Side-chain replacements in a nanobody against NADH:ubiquinone oxidoreductase subunit AB1b

The nanobody covers an acidic helix and its neighbouring loops on NADH:ubiquinone oxidoreductase subunit AB1b from Euteleostomi, a surface where a few nonpolar side chains lie among aspartates and glutamates. All structures and binding outcomes here are computational estimates, and none has been measured.

Target sequence: MCRKIPSVGVLCRQYGDLPPLTLETIKERVMYVLKLYDKINPEKLQTSSHFMKDLGLDSLDQVEIIMAMEDEFGFEIPDAEAEKLMTPEEIVQYIADKKDVYE

Starting nanobody: QVQLQESGGGLVQAGGSLRLSCAASGSISSFKAMGWYRQAPGKQRELVAVIRRGGGAYADSVKGRFTISRDNAKNTVYLQMDSLRPEDTAVYYCNARLGYPRSNQYWGQGTQVTVSS

A model of the two together, with the target as the first chain:
Amino acid sequence: MCRKIPSVGVLCRQYGDLPPLTLETIKERVMYVLKLYDKINPEKLQTSSHFMKDLGLDSLDQVEIIMAMEDEFGFEIPDAEAEKLMTPEEIVQYIADKKDVYE
Amino acid sequence: QVQLQESGGGLVQAGGSLRLSCAASGSISSFKAMGWYRQAPGKQRELVAVIRRGGGAYADSVKGRFTISRDNAKNTVYLQMDSLRPEDTAVYYCNARLGYPRSNQYWGQGTQVTVSS
Repeated sequence: MCRKIPSVGVLCRQYGDLPPLTLETIKERVMYVLKLYDKINPEKLQTSSHFMKDLGLDSLDQVEIIMAMEDEFGFEIPDAEAEKLMTPEEIVQYIADKKDVYE
Repeated sequence: QVQLQESGGGLVQAGGSLRLSCAASGSISSFKAMGWYRQAPGKQRELVAVIRRGGGAYADSVKGRFTISRDNAKNTVYLQMDSLRPEDTAVYYCNARLGYPRSNQYWGQGTQVTVSS
């Protein structure tokens, strides 16, 4: 989690105090990162929202979102896999699969 | 720590070209991504182009006019800017992102690009 700005809650990342990974905490972190993205209207953001069709983002925005997820979760997403992730729930499922999270 | 140094900015007439360079103090092959952001007066910094191992991606506003490339031997990333327009006027910043184990971002100091009509 990142630092909170007055209008946005952001916790500083602390290496020795990482939150547990569950499907719920992954979803919370994915949605939090997306709500901070300038071009996303948080009122339109749902886990099923398609970045391009529903949120009006372009392919560079999608790449930037993936890079933000890599930063948040601390691992690399190969380009061939990344280009297929177009909704928050797809990102959540991808991270859950890669981190062996099944709950 | 990685240091990034931009160069190649300047004043150019609309329709002209510039090539920006970003020299890194370390090997760029270790970075997950490198890219160019720009910030026009009164606006937020925006991503313009990024290069990852799989190639480059571009904002719609610059597709077909800008090309990002890298030269690992020179530890340098380039932004070739063709068919420049006054709305491309901004400070351009080089950015680098480390991958595993923890991503860090590094920023250059910026280089001014001014496109006159």

Numbering is sequential along each chain, without an antibody scheme. Target residues are identified as such, and all others belong to the nanobody, whose binding loops are CDR1, CDR2 and CDR3. Each variant is made from and compared with the template, the best design so far, which is initially the starting nanobody.

K32E/G54L/G55A alters CDR1 and CDR2. K32 forms a salt bridge with target E70 and lies against target E76, while the G54 backbone hydrogen-bonds to target D79, which G55 grazes. In short, binding is likely worse. No reliable pose emerges, plausibly because E32 brings negative charge to an acidic patch, although losing the flexible glycines may also matter.

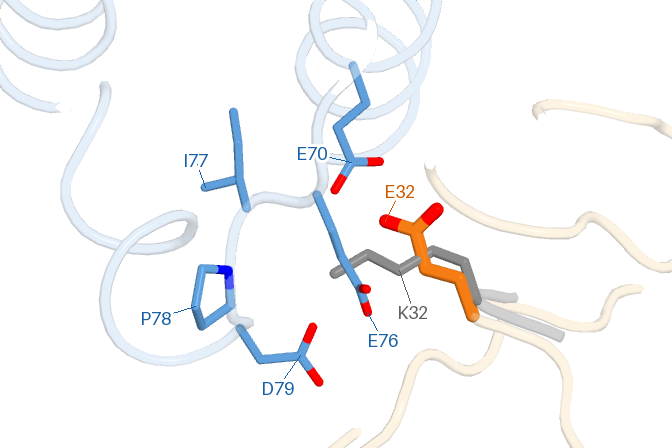
K32E near target E70, E76 and D79, with the old side chain gray, the new one orange and target residues blue. Only one of the repeated predictions is pictured each time, with dashes for its possible hydrogen bonds; the text counts only contacts that most of the models share.

Y100F/S103N changes CDR3 residues that lightly touch target G74 and D71, respectively. Predicted binding strength seems about level with that of the template, which is retained. F100 settles against target G74 and F75 and N103 stays peripheral, so the added packing brings no evident net benefit.

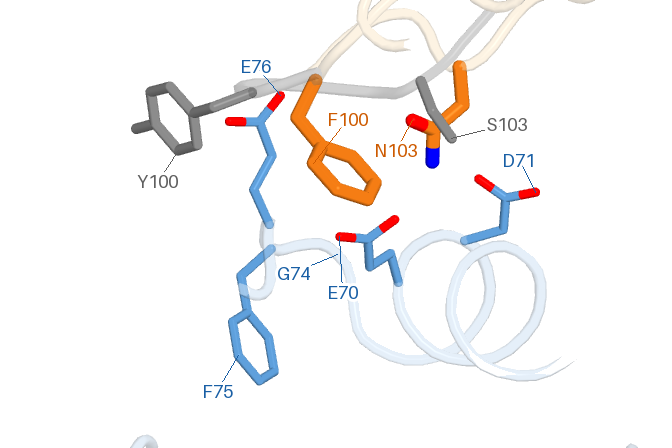
Y100F/S103N beside target D71, G74 and F75.

G54F/Y58L/R97E replaces the glycine bonded to target D79, a CDR2 tyrosine grazing target L60, and a CDR3 arginine that rests on target M67 and pairs with target D71. Following these replacements, the complex is predicted to be far less stable. The nanobody cannot be placed with confidence, and repulsion between E97 and target D71 is one likely cause.

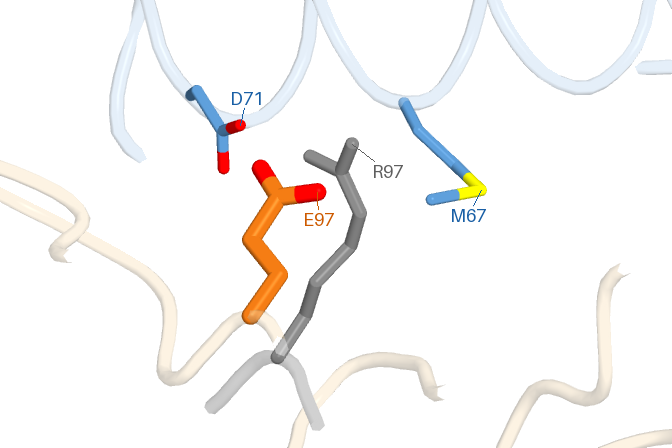
R97E beside target M67 and D71.

K32Y/R52M/R53K changes three salt-bridging residues. K32 pairs with target E70, and in CDR2, R53 pairs with target E76 and R52 with target E70 and D79. R52 also hydrogen-bonds to the target I77 backbone. Upon replacement, the complex is expected to form far less readily. No dependable pose results, probably because tyrosine and methionine cannot supply the lost positive charges.

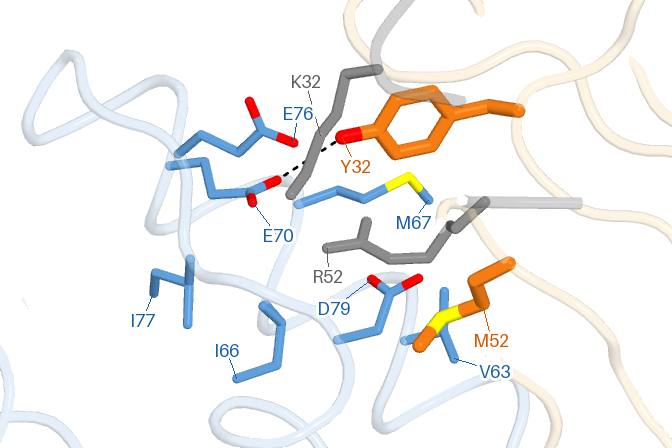
R52M and K32Y near target E70, E76, I77 and D79.

R97F/S103Y puts aromatic rings in place of the arginine paired with target D71 and the serine skirting it. The likely result is much worse binding. The pose is unresolved, but phenylalanine cannot form the salt bridge, which may explain the decline.

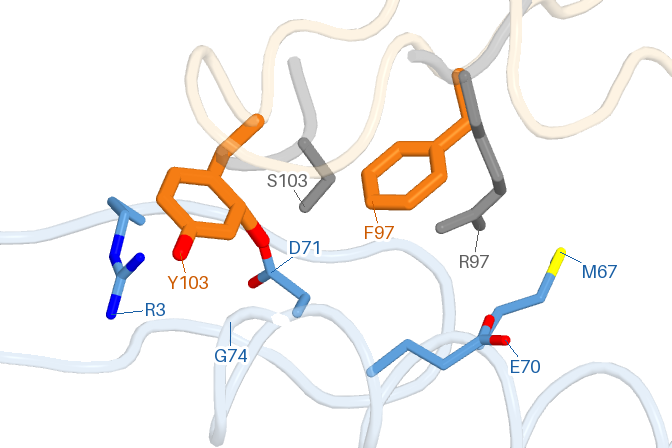
R97F/S103Y near target M67, D71 and G74.

G54R/R97N adds an arginine at the backbone contact with target D79 and removes the one at target M67 and D71. Computed binding strength is far below that of the template, with no trustworthy pose. Net charge is unchanged, which suggests that the placement of a positive charge matters.

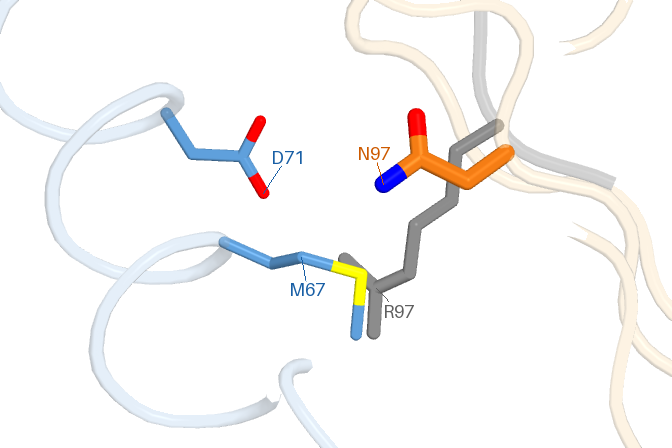
R97N beside target M67 and D71.

L98S/Y100F changes a CDR3 leucine with no persistent target contact and the tyrosine grazing target G74. Following this pair, the modelled complex is more stable, and the variant becomes the template. F100 now lies against target E70, D71, G74, F75 and E76, while S98 makes no lasting contact. Since Y100F/S103N gives no gain, S98 may help the loop seat the ring, or keeping S103 may matter.

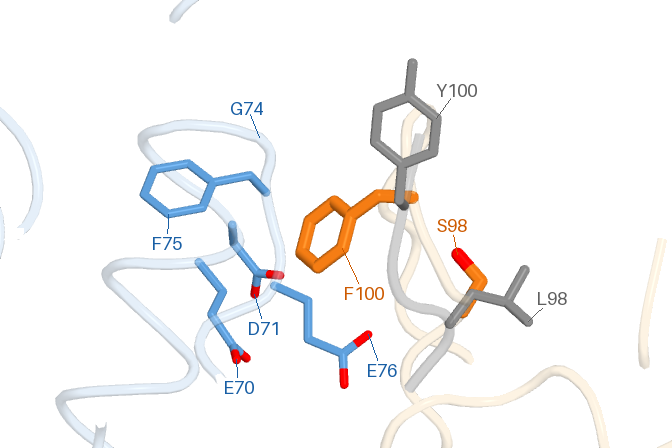
L98S/Y100F with target E70, D71, G74, F75 and E76.

R53N/A59L replaces the arginine paired with target E76 and a CDR2 alanine at the edge of target D58 and L60. Upon this change, the complex is predicted to form less readily. L59 gains packing against target L60, but N53 only brushes target E76 and D79. The lost salt bridge seems to outweigh the new nonpolar contact.

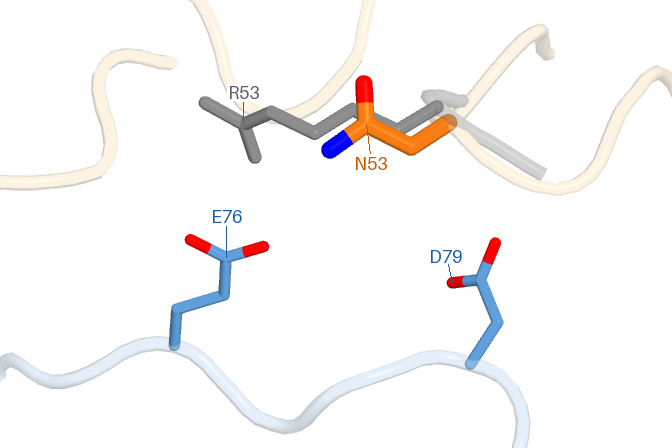
R53N beside target E76 and D79.

F100K/P101W replaces the ring lying across the end of the target helix and the following loop, along with a proline that has no stable contact. In brief, binding is likely much worse. K100 only grazes target D71, and W101 finds no steady partner. Even on this acidic surface, positive charge apparently cannot substitute for the ring, though losing proline may also reshape CDR3.

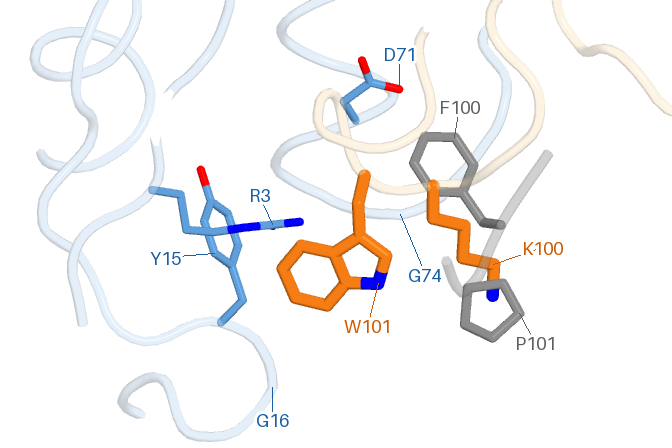
F100K/P101W near target D71 and G74, with the old binder laid onto the new pose.

G54R/Y58S changes the glycine bonded to target D79 and the tyrosine at the margin of target L60. Predicted binding strength is lower than for the template. R54 keeps the backbone bond and leans on target D79 and A80, S58 remains marginal, and V50 in CDR2 gains contact with target L60. These contacts do not explain the decline.

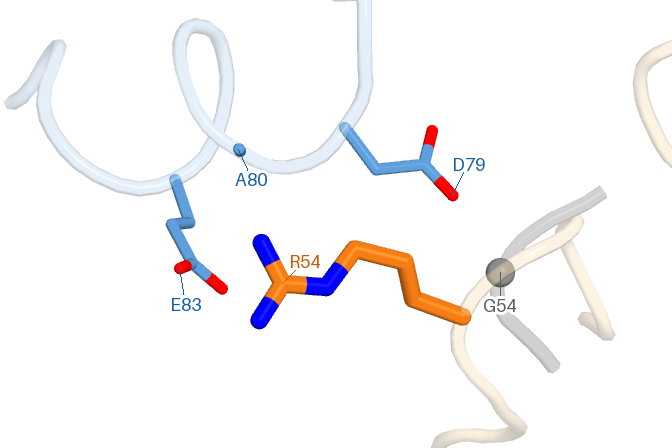
G54R near target D79, A80 and E83.

F100Y/S103E adds a hydroxyl to the ring packed around target G74 and replaces a serine that now hydrogen-bonds to target D71. Following both replacements, the computed complex is less stable. Y100 has no persistent contact, and E103 lies against target D71 without the hydrogen bond. The hydroxyl may hinder seating of the ring, but its effect cannot be separated from that of the added acid.

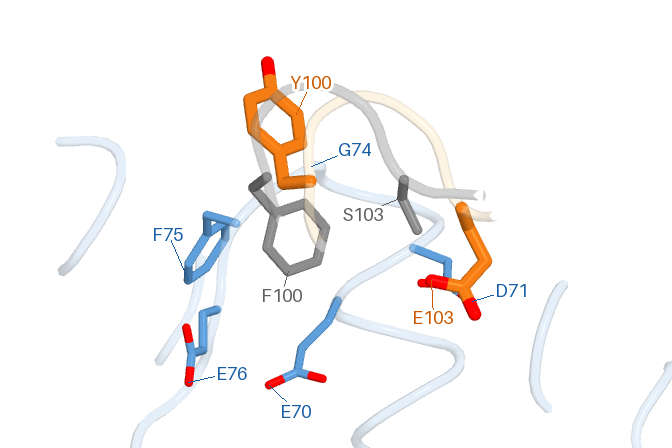
F100Y/S103E near target D71, G74 and F75.

R52G/F100H removes the arginine that engages target M67, E70, I77 and D79, and puts a smaller, more polar ring at the contact around target G74. Upon these replacements, the complex is expected to form far less readily. No convincing pose is found, consistent with the loss of both salt bridges and nonpolar packing.

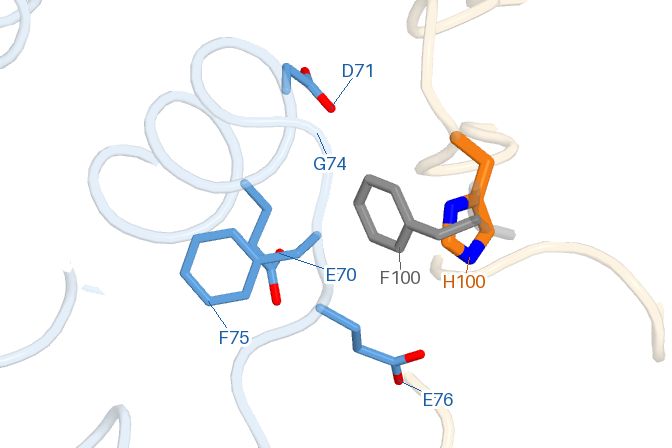
F100H near target E70, D71, G74, F75 and E76.

G56H/Y58R/S103Y changes a CDR2 glycine with no steady contact, the tyrosine grazing target L60 and the serine bonded to target D71. The likely result is better binding, and this variant becomes the template. H56 rests on target D79, R58 on target L60 and V50 additionally on target V63. Y103 lies against target G74 and F75 and hydrogen-bonds to the target G74 backbone. Together these gains appear to outweigh the loss of the G54 backbone bond and some F100 packing.

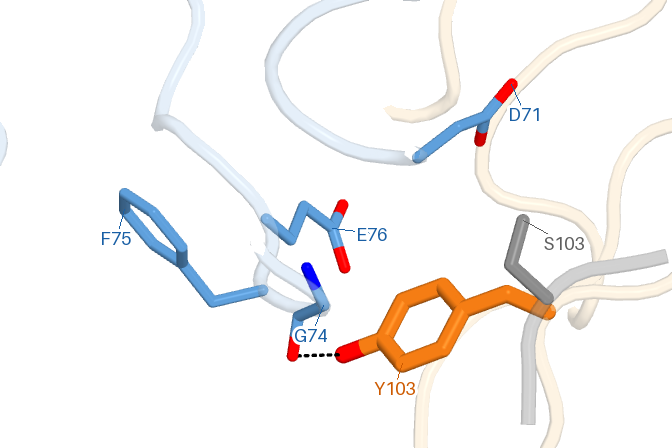
S103Y near target D71, G74 and F75.

R58S/Y103E replaces the arginine on target L60 and the tyrosine on target G74 and F75. Modelled binding strength falls below that of the template. S58 scarcely reaches target L60, E103 sits near the like charge of target D71, and H56 loses its packing on target D79. A restored G54 backbone bond and new contacts from V50 and A57 to target L60 apparently do not compensate.

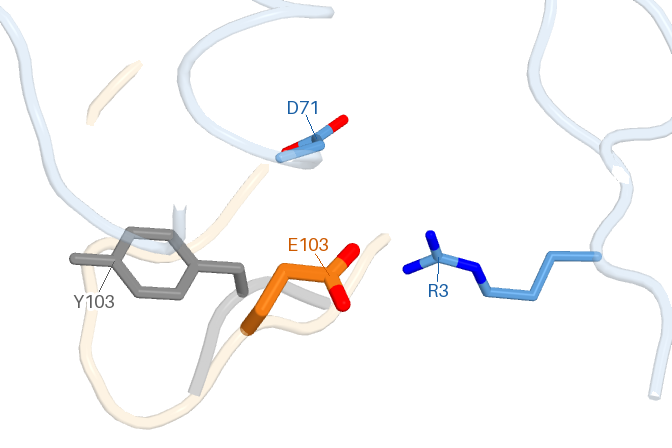
Y103E near target R3 and D71, with the old binder laid onto the new pose.

G54S/Y103E replaces the same tyrosine together with G54, which in the template only grazes target D79. Following this pair, the complex is predicted to be more stable, and the variant becomes the template. S54 hydrogen-bonds to target D79, and F100 gains packing on target E70, G74 and F75, although E103 again lies near target D71. Because Y103E accompanies both a loss and a gain, the difference probably lies in keeping R58, adding S54, or both.

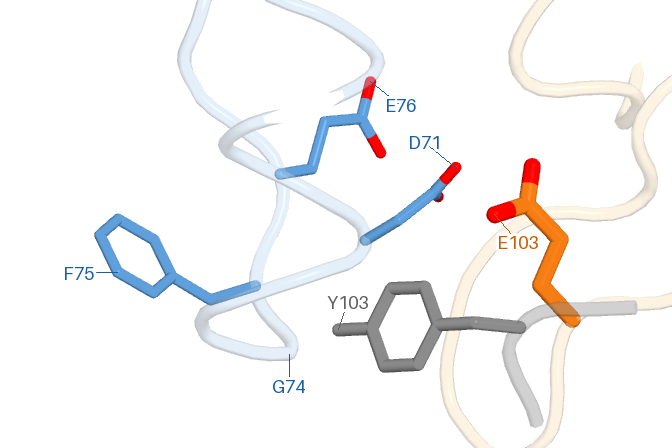
Y103E near target D71, G74, F75 and E76.

V50L/R58T/A59F alters the residues facing the nonpolar side of the target helix. V50 contacts target L60, V63 and M67, R58 contacts target L60 and V63, and A59 brushes target L60. Upon replacement, the modelled complex forms far less readily. L50 loses target L60, T58 lies against target S59, L60 and V63, and F59 stays peripheral. R97 switches its salt bridge from target D71 to target E64, suggesting that altered packing disturbs charge pairs elsewhere.

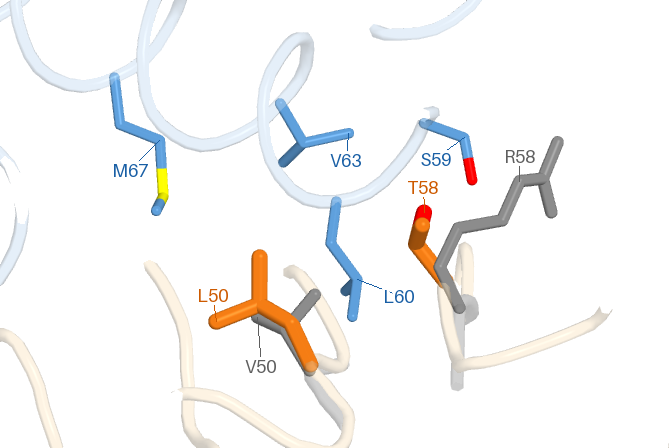
R58T and V50L near target S59, L60, V63 and M67, with the old binder laid onto the new pose.

K32R/S54G changes the lysine now paired with target E70 and D71 and the serine bonded to target D79. Binding is likely about unchanged, and the template stays. R32 keeps the same contacts, while G54 loses the hydrogen bond. Either that bond contributes little or the arginine offsets its loss.

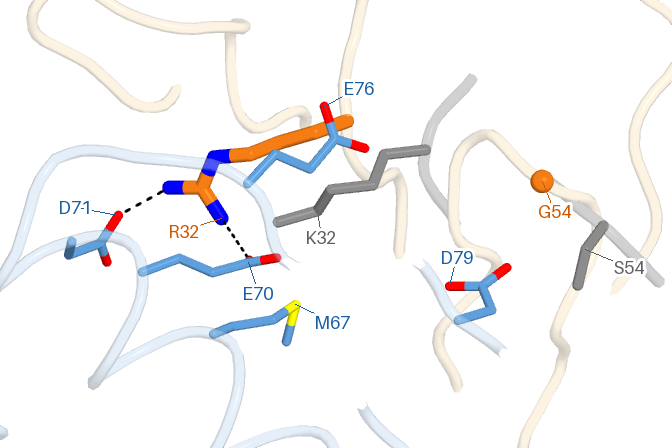
K32R/S54G near target E70, D71, E76 and D79.

V50I/S54N enlarges the valine on target L60, V63 and M67 and the serine bonded to target D79. Predicted binding strength is far lower than for the template. I50 loses target L60, N54 loses the hydrogen bond, and K32 and R52 lose packing, although R58 gains a salt bridge with target D79. Both larger residues tried at position 50 lose the same contact, hinting at a tight fit, but neither is tested alone.

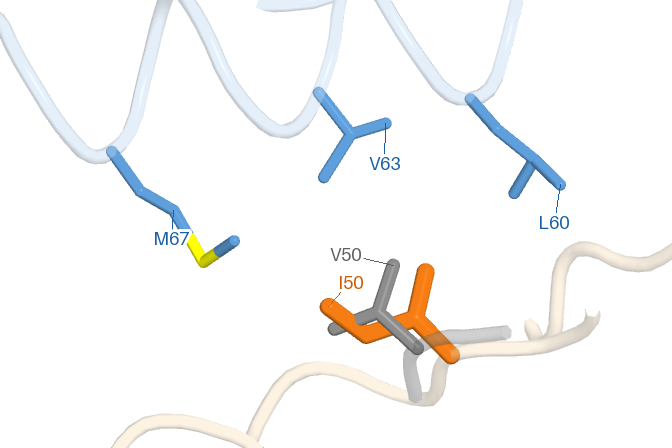
V50I beside target L60, V63 and M67.

H56S/R58L replaces the histidine on target D79 and the arginine on target L60 and V63. Following these replacements, the computed complex is far less stable. S56 has no lasting contact, L58 only skims target L60, and the nanobody shifts. Despite some new packing, K32 loses its salt bridge with target D71 and R52 its bond to target I77. H56 and R58 may therefore help hold the whole binder in register.

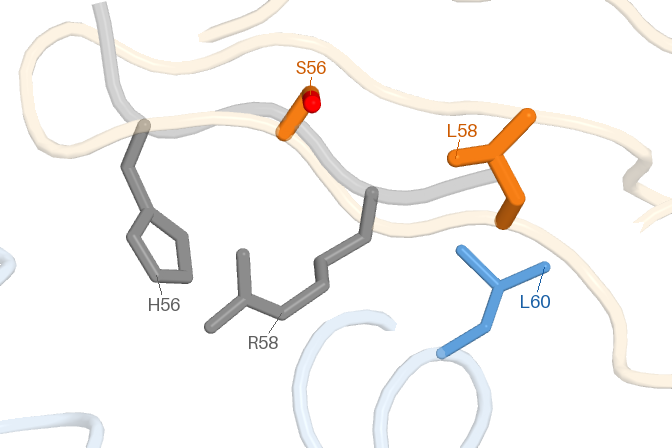
H56S/R58L near target L60, with the old binder laid onto the new pose.

The best design overall is the template produced by G54S/Y103E. It carries G54S/G56H/Y58R/L98S/Y100F/S103E relative to the starting nanobody and is predicted to bind far better, with a confidently modelled interface.

Final nanobody: QVQLQESGGGLVQAGGSLRLSCAASGSISSFKAMGWYRQAPGKQRELVAVIRRSGHARADSVKGRFTISRDNAKNTVYLQMDSLRPEDTAVYYCNARSGFPRENQYWGQGTQVTVSS

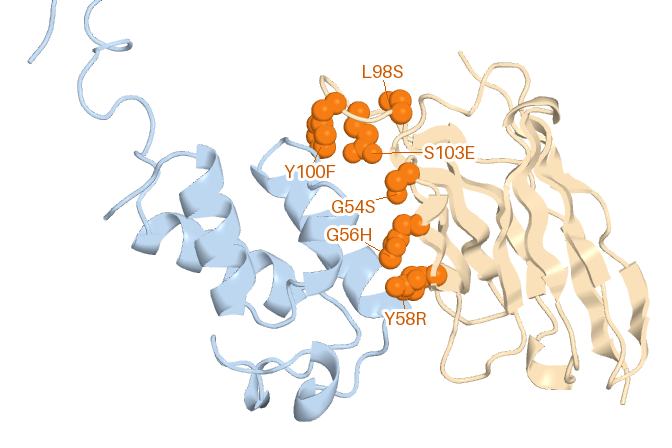
The final complex, with the target pale blue, the binder pale orange and side chains that differ from the start as orange spheres.

The predictions favor a binder that places positive side chains precisely against the target's acids. These are lysine or arginine at 32 for target E70 and D71, R52 for target E70 and D79, R53 for target E76, and R97 for target D71. They also favor phenylalanine at 100, alongside S98, across the target's helix-to-loop junction, and a compact V50 with the long R58 on the nonpolar patch around target L60 and V63. Framework L47, never varied, rests on target L60 and E64. Near target D79, H56 and a small serine or glycine at 54 fare best, while E103 appears tolerated without clear evidence of benefit.

Every variant combines replacements, so these individual preferences remain inferences. Within that limit, the predictions argue against neutralizing or reversing the salt-bridging residues, going larger than valine at 50 or serine at 54, shortening R58, or making position 100 more polar.